The target is an ASCH domain-containing protein from Thermomonosporaceae.

Target sequence: MQAISVRQPWAFAIARGGKTVYNHALPTAYRGPLLIHASMRVDLASCDSPLIRSAGWDPSDPLATLGAVIALAELTDVCTAAVHGERCDCGPWAEPQRYHWRLADVRPLPRPIVALGRVDPWIPPPSLVSEVHAMLATAAKPATLDAGR

Starting minibinder: MKTYEELFAELTAKDYIEVRDAVKEMGKEEFLEFLKENNIKTNMTEDELDYHWEDFSAIIDYFEEVEALKIEVYILKLIR

In silico complex, binder last:
């Protein structure tokens, strides 16, 4: 399992806003579970952008937190087309001249988990991984037995 | 009244915006004194502070993550 540290409002956009691309200067061979860590920084200029507004950004939202893991995603692919000036189908969140780390199966945490970030990508300590899994297990789907009434 | 640990655990983007506004109102000289008084370490020079003064996120980028947390938490404690 790996993690990325993302500035707000972009971390919120991944967790809740349907942002399926993380734009990075470097590629990675890693594929699999990816913790979305909100860094201690806010990209203040981007908070008013049309994409961020359409994602439902609210600086008071529980997932607008800083210094915390806020979601678990799946890193499924890294598109290299834009680094070569080529077109791609990575969608509206994809930026030019960047590697597009494509994300799927995003699961926002019910509560943020405080953690310090590191240079992307990083290896989360086992205790952090266990805490995320435990929290997502308790947030599991409503009981289906009650739905049959 | 919240402790430093509770503020650390509850930091939001709204809190960050309040910190930015407080630092801007403080001014450069008072901000530098705040850093000294709280033993907050940085490689930032005064010329770099002058250059980036209107971009709080650029200023914060000169601090290691723990030192950036100190700035944000300690200033919130002062203004609340």
């Amino acid at each position: 399992m790996q993690a990325i540290s993302v500035r707000q409002p972009w971390a919120f956009a991944i967790a809740r806003g349907g942002k399926t691309v993380y734009n990075h200067a470097l590629p990675t061979a890693y594929r699999g579970p990816l913790l979305i860590h909100a860094s201690m920084r806010v990209d203040l200029a981007s908070c008013d952008s049309p994409l961020i507004r359409s994602a439902g950004w609210d600086p008071s939202d529980p997932l607008a937190t800083l210094g915390a893991v806020i979601a678990l995603a799946e890193l499924t692919d890294v598109c290299t087309a834009a680094v070569h000036g080529e077109r791609c189908d990575c969608g509206p969140w994809a930026e030019p001249q960047r590697y597009h780390w494509r994300l799927a199966d995003v699961r926002p945490l019910p509560r943020p988990i405080v953690a310090l970030g590191r240079v992307d990508p990083w290896i989360p300590p086992p205790s952090l991984v266990s805490e995320v899994h435990a929290m997502l297990a308790t947030a599991a789907k409503p009981a289906t037995l009650d739905a049959g009434r | 009244m919240k402790t430093y640990e509770e503020l650390f655990a509850e930091l939001t983007a709204k809190d960050y915006i309040e910190v930015r506004d407080a630092v801007k109102e403080m001014g450069k000289e008072e901000f530098l004194e705040f850093l000294k008084e709280n033993n907050i370490k940085t490689n930032m020079t005064e010329d770099e502070l002058d250059y980036h003064w209107e971009d709080f996120s650029a200023i914060i980028d000169y601090f290691e993550e723990v030192e950036a947390l100190k700035i944000e938490v300690y200033i919130l404690k002062l203004i609340r």

All structures and binding outcomes here are computed predictions, with no experiments behind them.

## Round 1: I17->V

Binder residue I17, in helix 2, lightly touches target L44 and P59. The predicted effect of I17->V on binding is strongly negative. No reliable pose emerges, and the starting design remains the current lead. Valine is one carbon smaller and may fall short of this nonpolar patch.

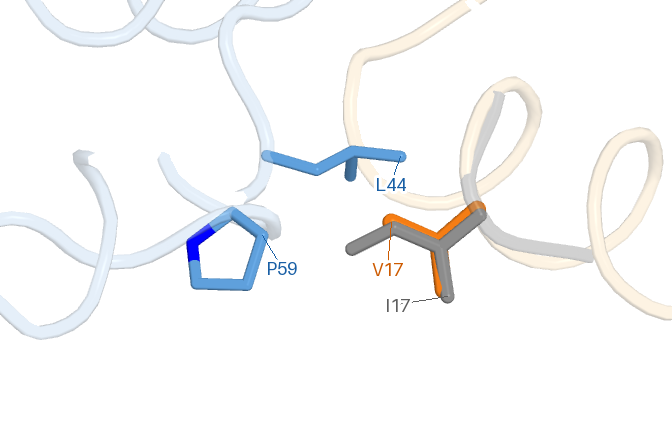
I17->V laid onto the earlier pose, with the old side chain gray, the new one orange, and target L44 and P59 blue. In every panel, a dashed line is a polar contact in that particular model; the description keeps to bonds found in a majority of the models.

## Round 2: K14->M

K14, in helix 2, rests against target P59, and their backbones share a hydrogen bond. For the K14->M variant, predicted affinity declines sharply. The binder cannot be placed with confidence. Methionine could make the same backbone bond, so lysine's charge may be what matters.

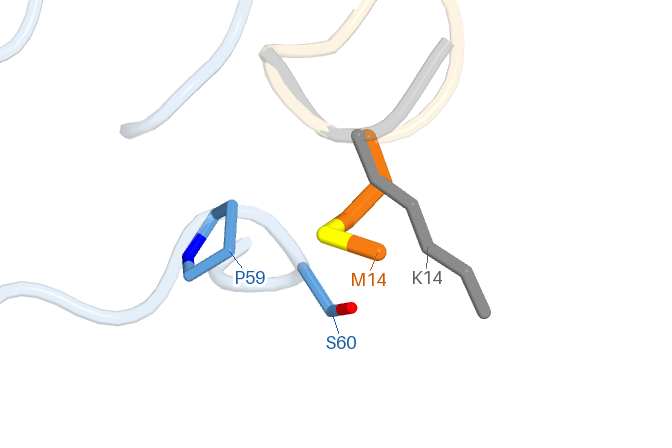
K14->M laid onto the earlier pose, near target P59 and S60.

## Round 3: E65->Y

E65, in helix 6, lies against target M40 and hydrogen-bonds to the backbone of target G117. With E65->Y, predicted binding moves downward. The pose is uncertain; a bulky ring probably cannot reproduce glutamate's fit against the target backbone.

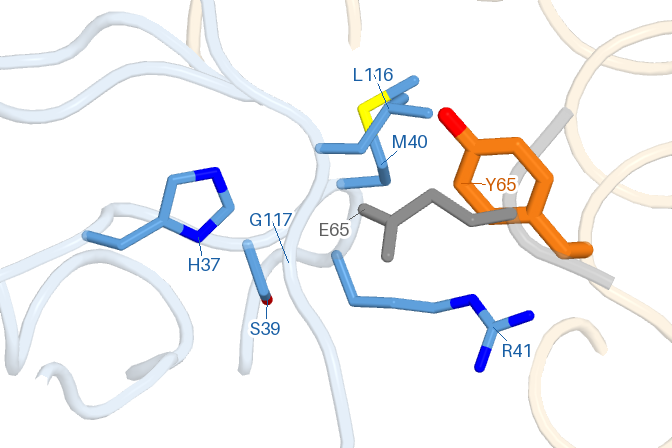
E65->Y near target S39, M40 and G117.

## Round 4: T12->I

T12, in the loop before helix 2, grazes target P59, A64, T65 and L66. With T12->I, the binder is predicted to fall far short of the current lead. No dependable complex results. The loop may need threonine's small size or its hydroxyl.

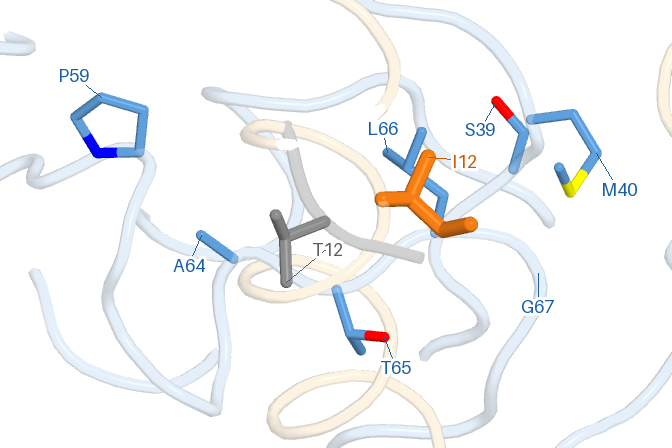
T12->I laid onto the earlier pose, near target P59, A64, T65 and L66.

## Round 5: E65->K

E65->K reverses the charge of the helix 6 residue that meets target M40 and G117. The mutation is highly unfavorable for predicted binding, and the binder's placement is unresolved. Lysine cannot accept a hydrogen bond from a backbone amide as glutamate can, which may explain the loss.

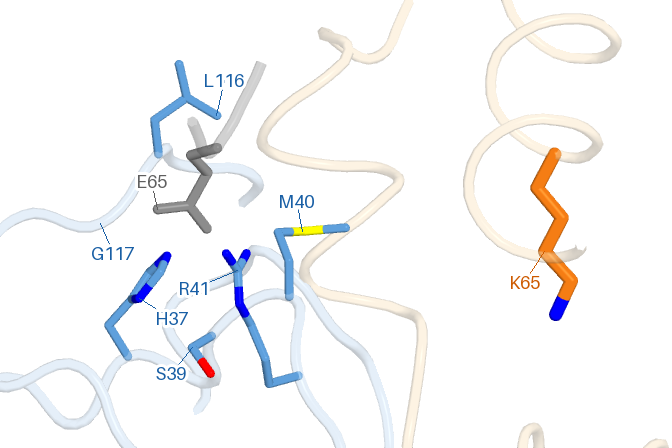
E65->K laid onto the earlier pose, near target M40 and G117.

## Round 6: I60->D

I60, in helix 5, only brushes target R41. The computed effect of I60->D on binding is strongly negative, with no trustworthy pose. Although aspartate could attract arginine, losing isoleucine may disturb the binder's own packing.

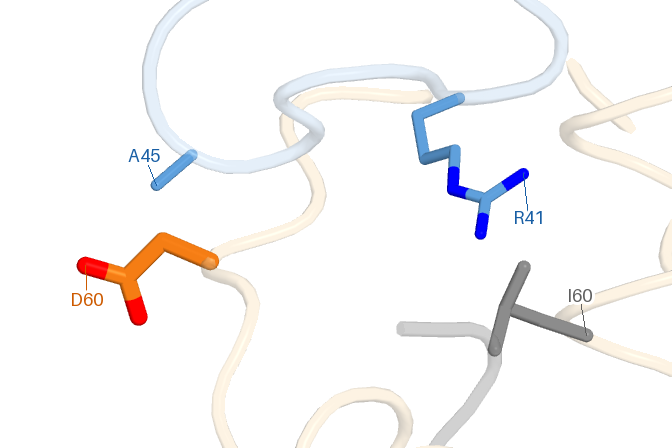
I60->D laid onto the earlier pose, near target R41 and A45.

## Round 7: F8->D

F8, in helix 1, leans on target V114. For the F8->D variant, modelled affinity drops steeply. No clear binding mode remains. A short, charged side chain is probably unable to cover the nonpolar valine.

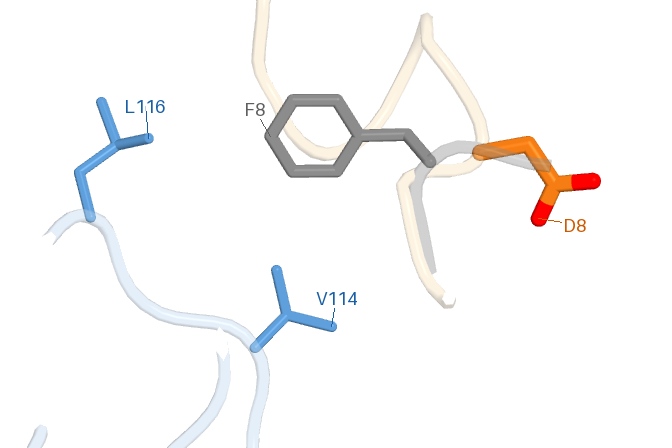
F8->D laid onto the earlier pose, near target V114 and L116.

## Round 8: R20->Y

R20, in helix 2, lies against target L44. R20->Y sends predicted binding downward and leaves the pose in doubt. A rigid ring may fit here less easily than arginine's flexible chain.

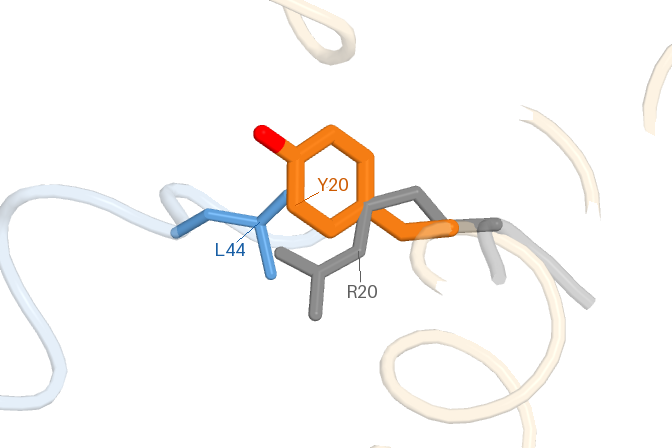
R20->Y beside target L44.

## Round 9: I17->E

I17->E puts a charge where helix 2 skims target L44 and P59. The binder is predicted to underperform the current lead, and its placement is unreliable. A carboxylate probably suits these nonpolar neighbors poorly, though the contacts do not explain why valine fares worse still.

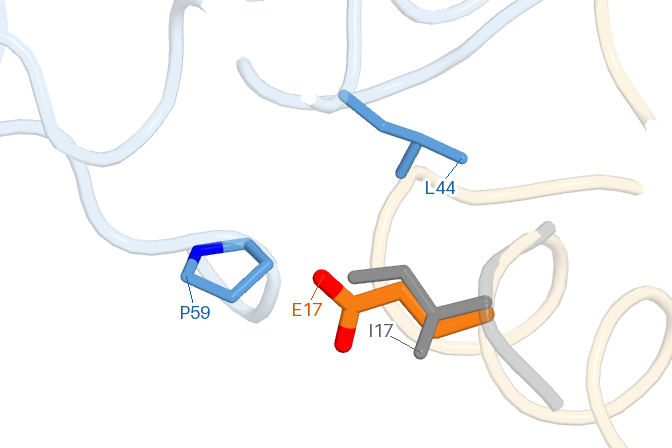
I17->E laid onto the earlier pose, near target L44 and P59.

## Round 10: L11->R

Loop residue L11 shares a backbone hydrogen bond with target L66. L11->R is neutral for predicted binding and is not kept.

Arginine retains that bond, lies against target M40 and L66, and bonds through its backbone to target T65. Binder T12 also gains a hydrogen bond to the backbone of target P59. Position 11 probably works mainly through its backbone, which both residues supply.

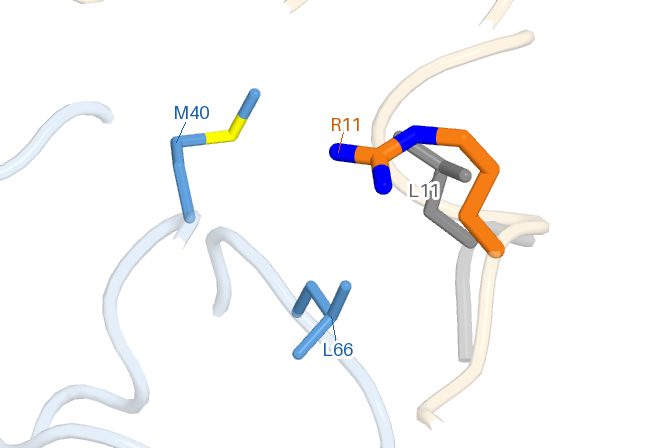
L11->R beside target M40 and L66.

## Round 11: A13->L

A13, in helix 2, nestles against target W57 and P59 and shares a backbone hydrogen bond with target A64. The predicted effect of A13->L on binding is negative. No convincing pose appears. Leucine is probably too large for a spot where the two backbones come so close.

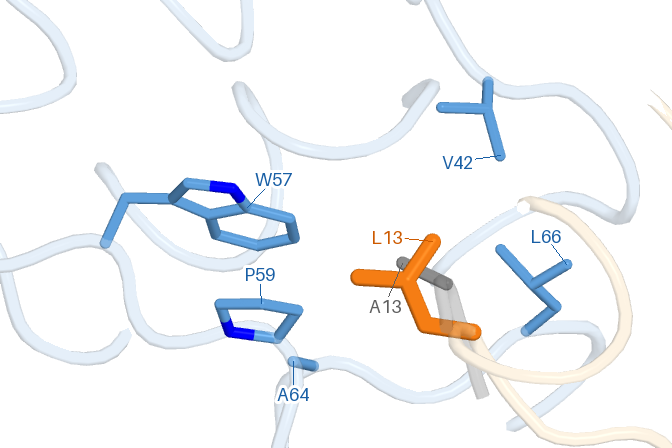
A13->L near target W57, P59 and A64.

## Round 12: F8->R

F8->R replaces the helix 1 ring that rests on target V114. For this variant, predicted affinity improves greatly, and it becomes the current lead.

R8 still contacts V114 and adds a hydrogen bond to the backbone of target G67. Elsewhere, binder E65 gains contact with target S39 and a bond to the backbone of target M40, while binder V66 settles against target L116. Unlike aspartate, arginine has a long hydrocarbon stem that can cover valine while its tip reaches polar groups. The changes in helix 6 suggest that the whole binder seats better.

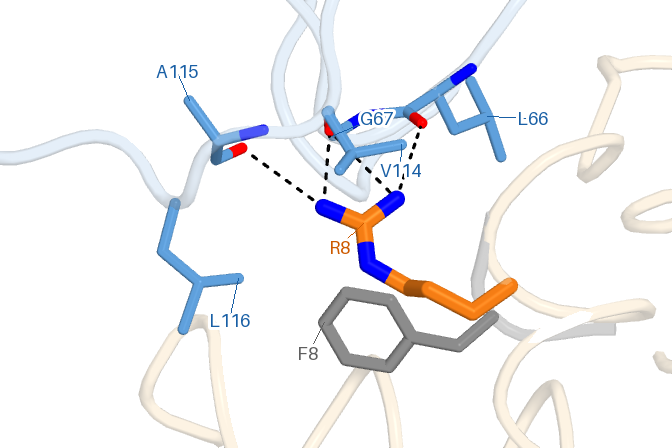
F8->R near target G67, V114 and L116.

## Round 13: A68->I

A68, in helix 6, scarcely reaches target M40. With A68->I, predicted binding moves upward, and the mutation joins F8->R in the current lead.

I68 presses against target M40 and R41. Binder T12 gains a hydrogen bond to the backbone of target P59, and the backbone of binder I60 bonds to target R41. In exchange, binder R8 loses its bond to target G67, and binder L11 and Y16 lose their packing against target L66 and R41, respectively. The larger nonpolar side chain likely fills space that alanine leaves empty, and the G67 bond appears dispensable.

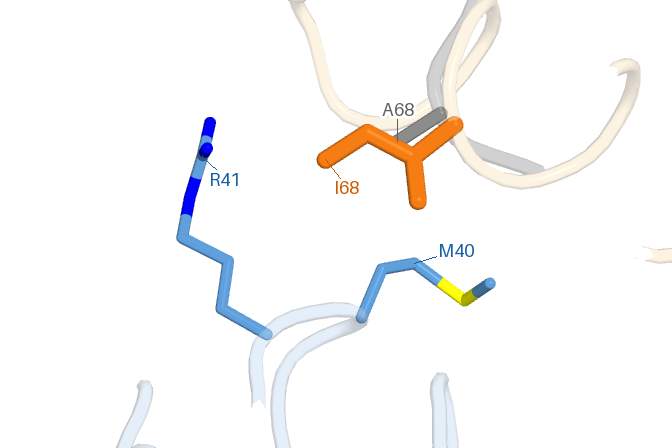
A68->I beside target M40 and R41.

## Round 14: V66->E

V66, in helix 6, sits against target L116. With V66->E, the binder is predicted to perform like the current lead, which stays in place. Glutamate only grazes L116, suggesting that this packing contributes little.

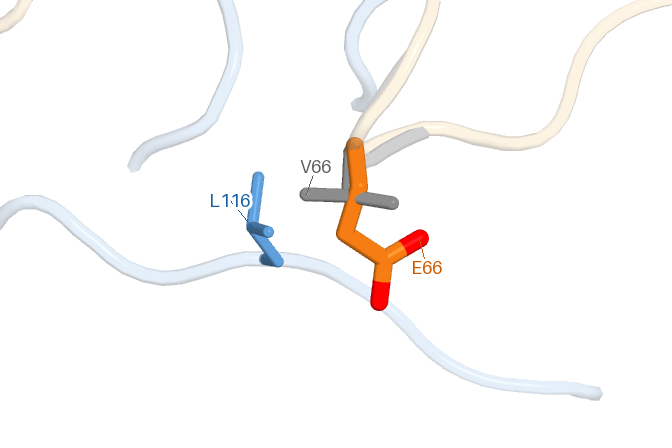
V66->E beside target L116.

## Round 15: Y16->L

Y16, in helix 2, spans target V42, L44 and L66. Y16->L is very unfavorable for modelled binding, and no credible pose remains. Leucine is nonpolar too, but probably lacks the ring's reach and breadth across this patch.

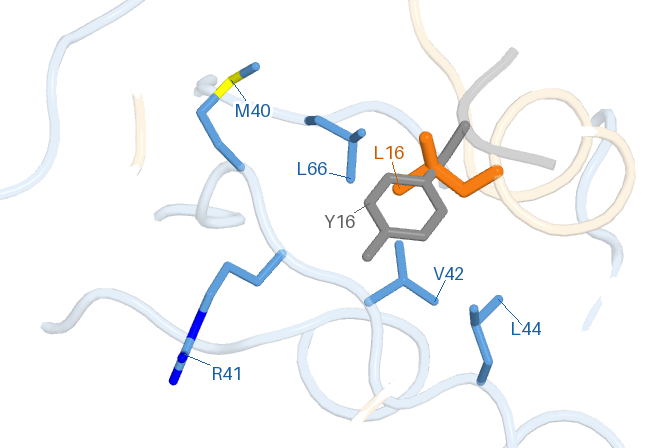
Y16->L near target V42, L44 and L66.

## Round 16: E64->D

E64, in the loop before helix 6, makes slight contact with target R41. The predicted effect of E64->D on binding is neutral, and it is not kept. Aspartate touches R41 just as lightly, so length seems unimportant here. Binder T12 loses its bond to target P59 and binder V66 its packing against target L116, at no evident cost.

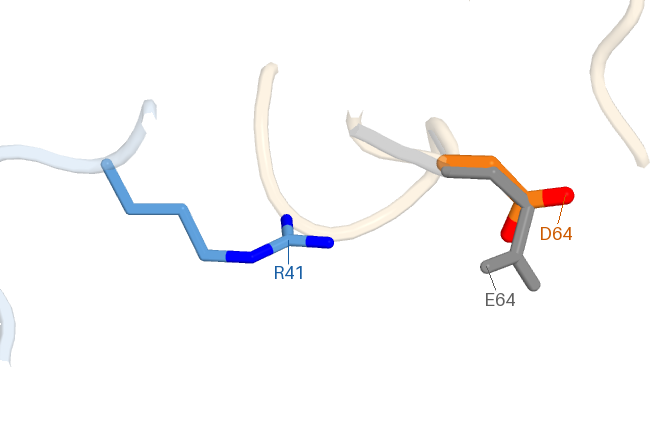
E64->D beside target R41.

## Round 17: I17->L

In the current lead, I17 of helix 2 packs against both L44 and P59 of the target. For the I17->L variant, predicted affinity holds steady, and isoleucine stays.

Leucine packs against P59 alone, and binder T12 loses its bond to that residue. Taken with valine and glutamate, both tried on the starting design, this suggests a need for a nonpolar side chain about the size of isoleucine.

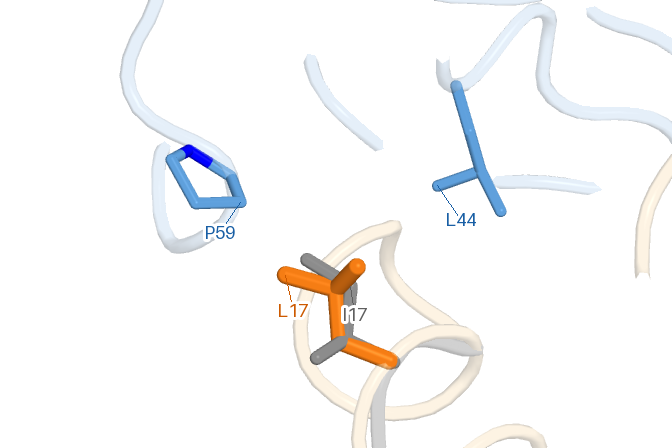
I17->L beside target L44 and P59.

## Round 18: F63->V

Loop residue F63 hydrogen-bonds through its backbone to target R41. F63->V moves predicted binding downward.

Valine keeps that bond. Binder T12 loses its bond to target P59, but this also happens in neutral rounds, so the contacts do not explain the decline. The ring may support the binder's own loop.

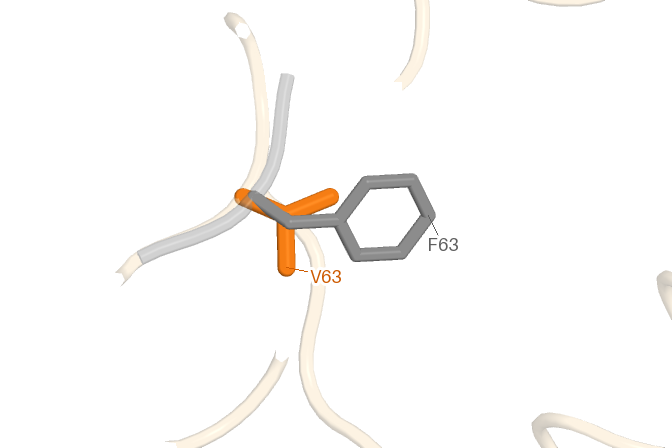
F63->V, with no target residue close enough to be drawn.

## Round 19: E65->S

E65, in helix 6, now lies against target S39 and M40 and bonds to the target backbone at M40 and G117. With E65->S, the binder is predicted to underperform the current lead.

Serine merely brushes target M40, R41 and L116. Binder Y16 regains contact with target R41, but binder T12 loses its bond to target P59, and binder I17 and V66 lose their packing against target L44 and L116, respectively. Serine is probably too short to reach the backbone. Together with tyrosine and lysine, it suggests that both glutamate's length and its carboxylate matter.

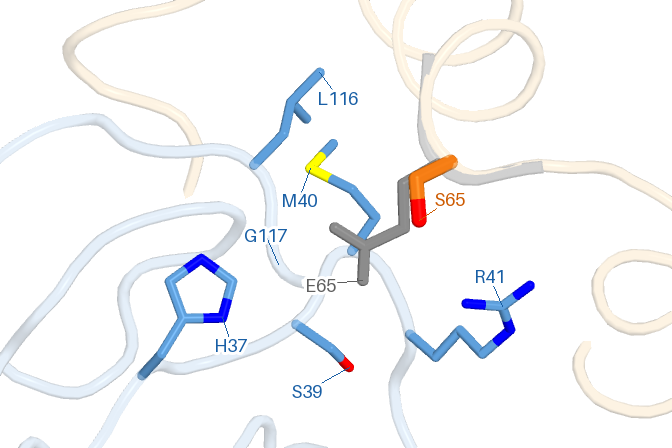
E65->S near target S39, M40 and G117.

## The final design

The best design is the lead from round 13, carrying F8->R and A68->I. Its interface is modelled with confidence, and it is predicted to bind far better than the start.

Final sequence: MKTYEELRAELTAKDYIEVRDAVKEMGKEEFLEFLKENNIKTNMTEDELDYHWEDFSAIIDYFEEVEILKIEVYILKLIR

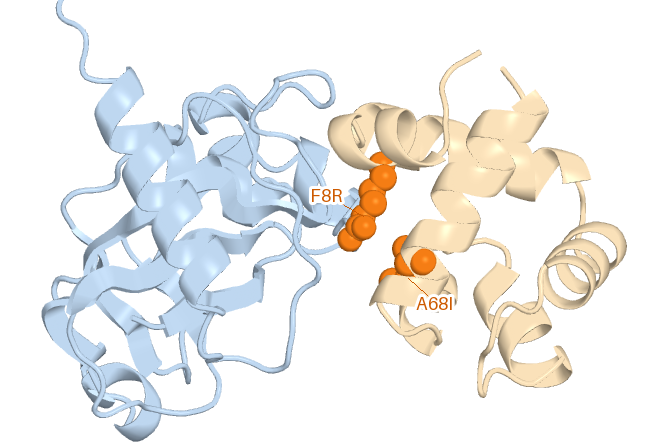
The final complex, with the target pale blue, the binder pale orange, and the side chains from F8->R and A68->I as orange spheres.

## What this target wants from a binder

Around helix 2, the predictions favor a close fit to the target's V42, L44, W57, P59 and L66. The binder does best with a small A13, an aromatic Y16, and isoleucine or leucine at 17. T12, K14 and R20 each beat the one alternative tried. At binder position 8, arginine is favored beside target V114.

Around target M40 and R41, the predictions favor glutamate at binder position 65 to reach the target backbone, isoleucine over alanine at 68, and retention of the hydrophobic I60 and F63. Binder D61 forms modelled salt bridges with target R7 and R41, binder S57 bonds to the backbone of target V42, and binder L69 contacts target M40, but these positions are untested.

Binder positions 11, 64 and 66 tolerate the changes tried. The predictions argue against aspartate at 8 or 60, extra bulk at 12 or 13, smaller side chains at 16, 17 or 63, glutamate at 17, and giving up the glutamate at 65.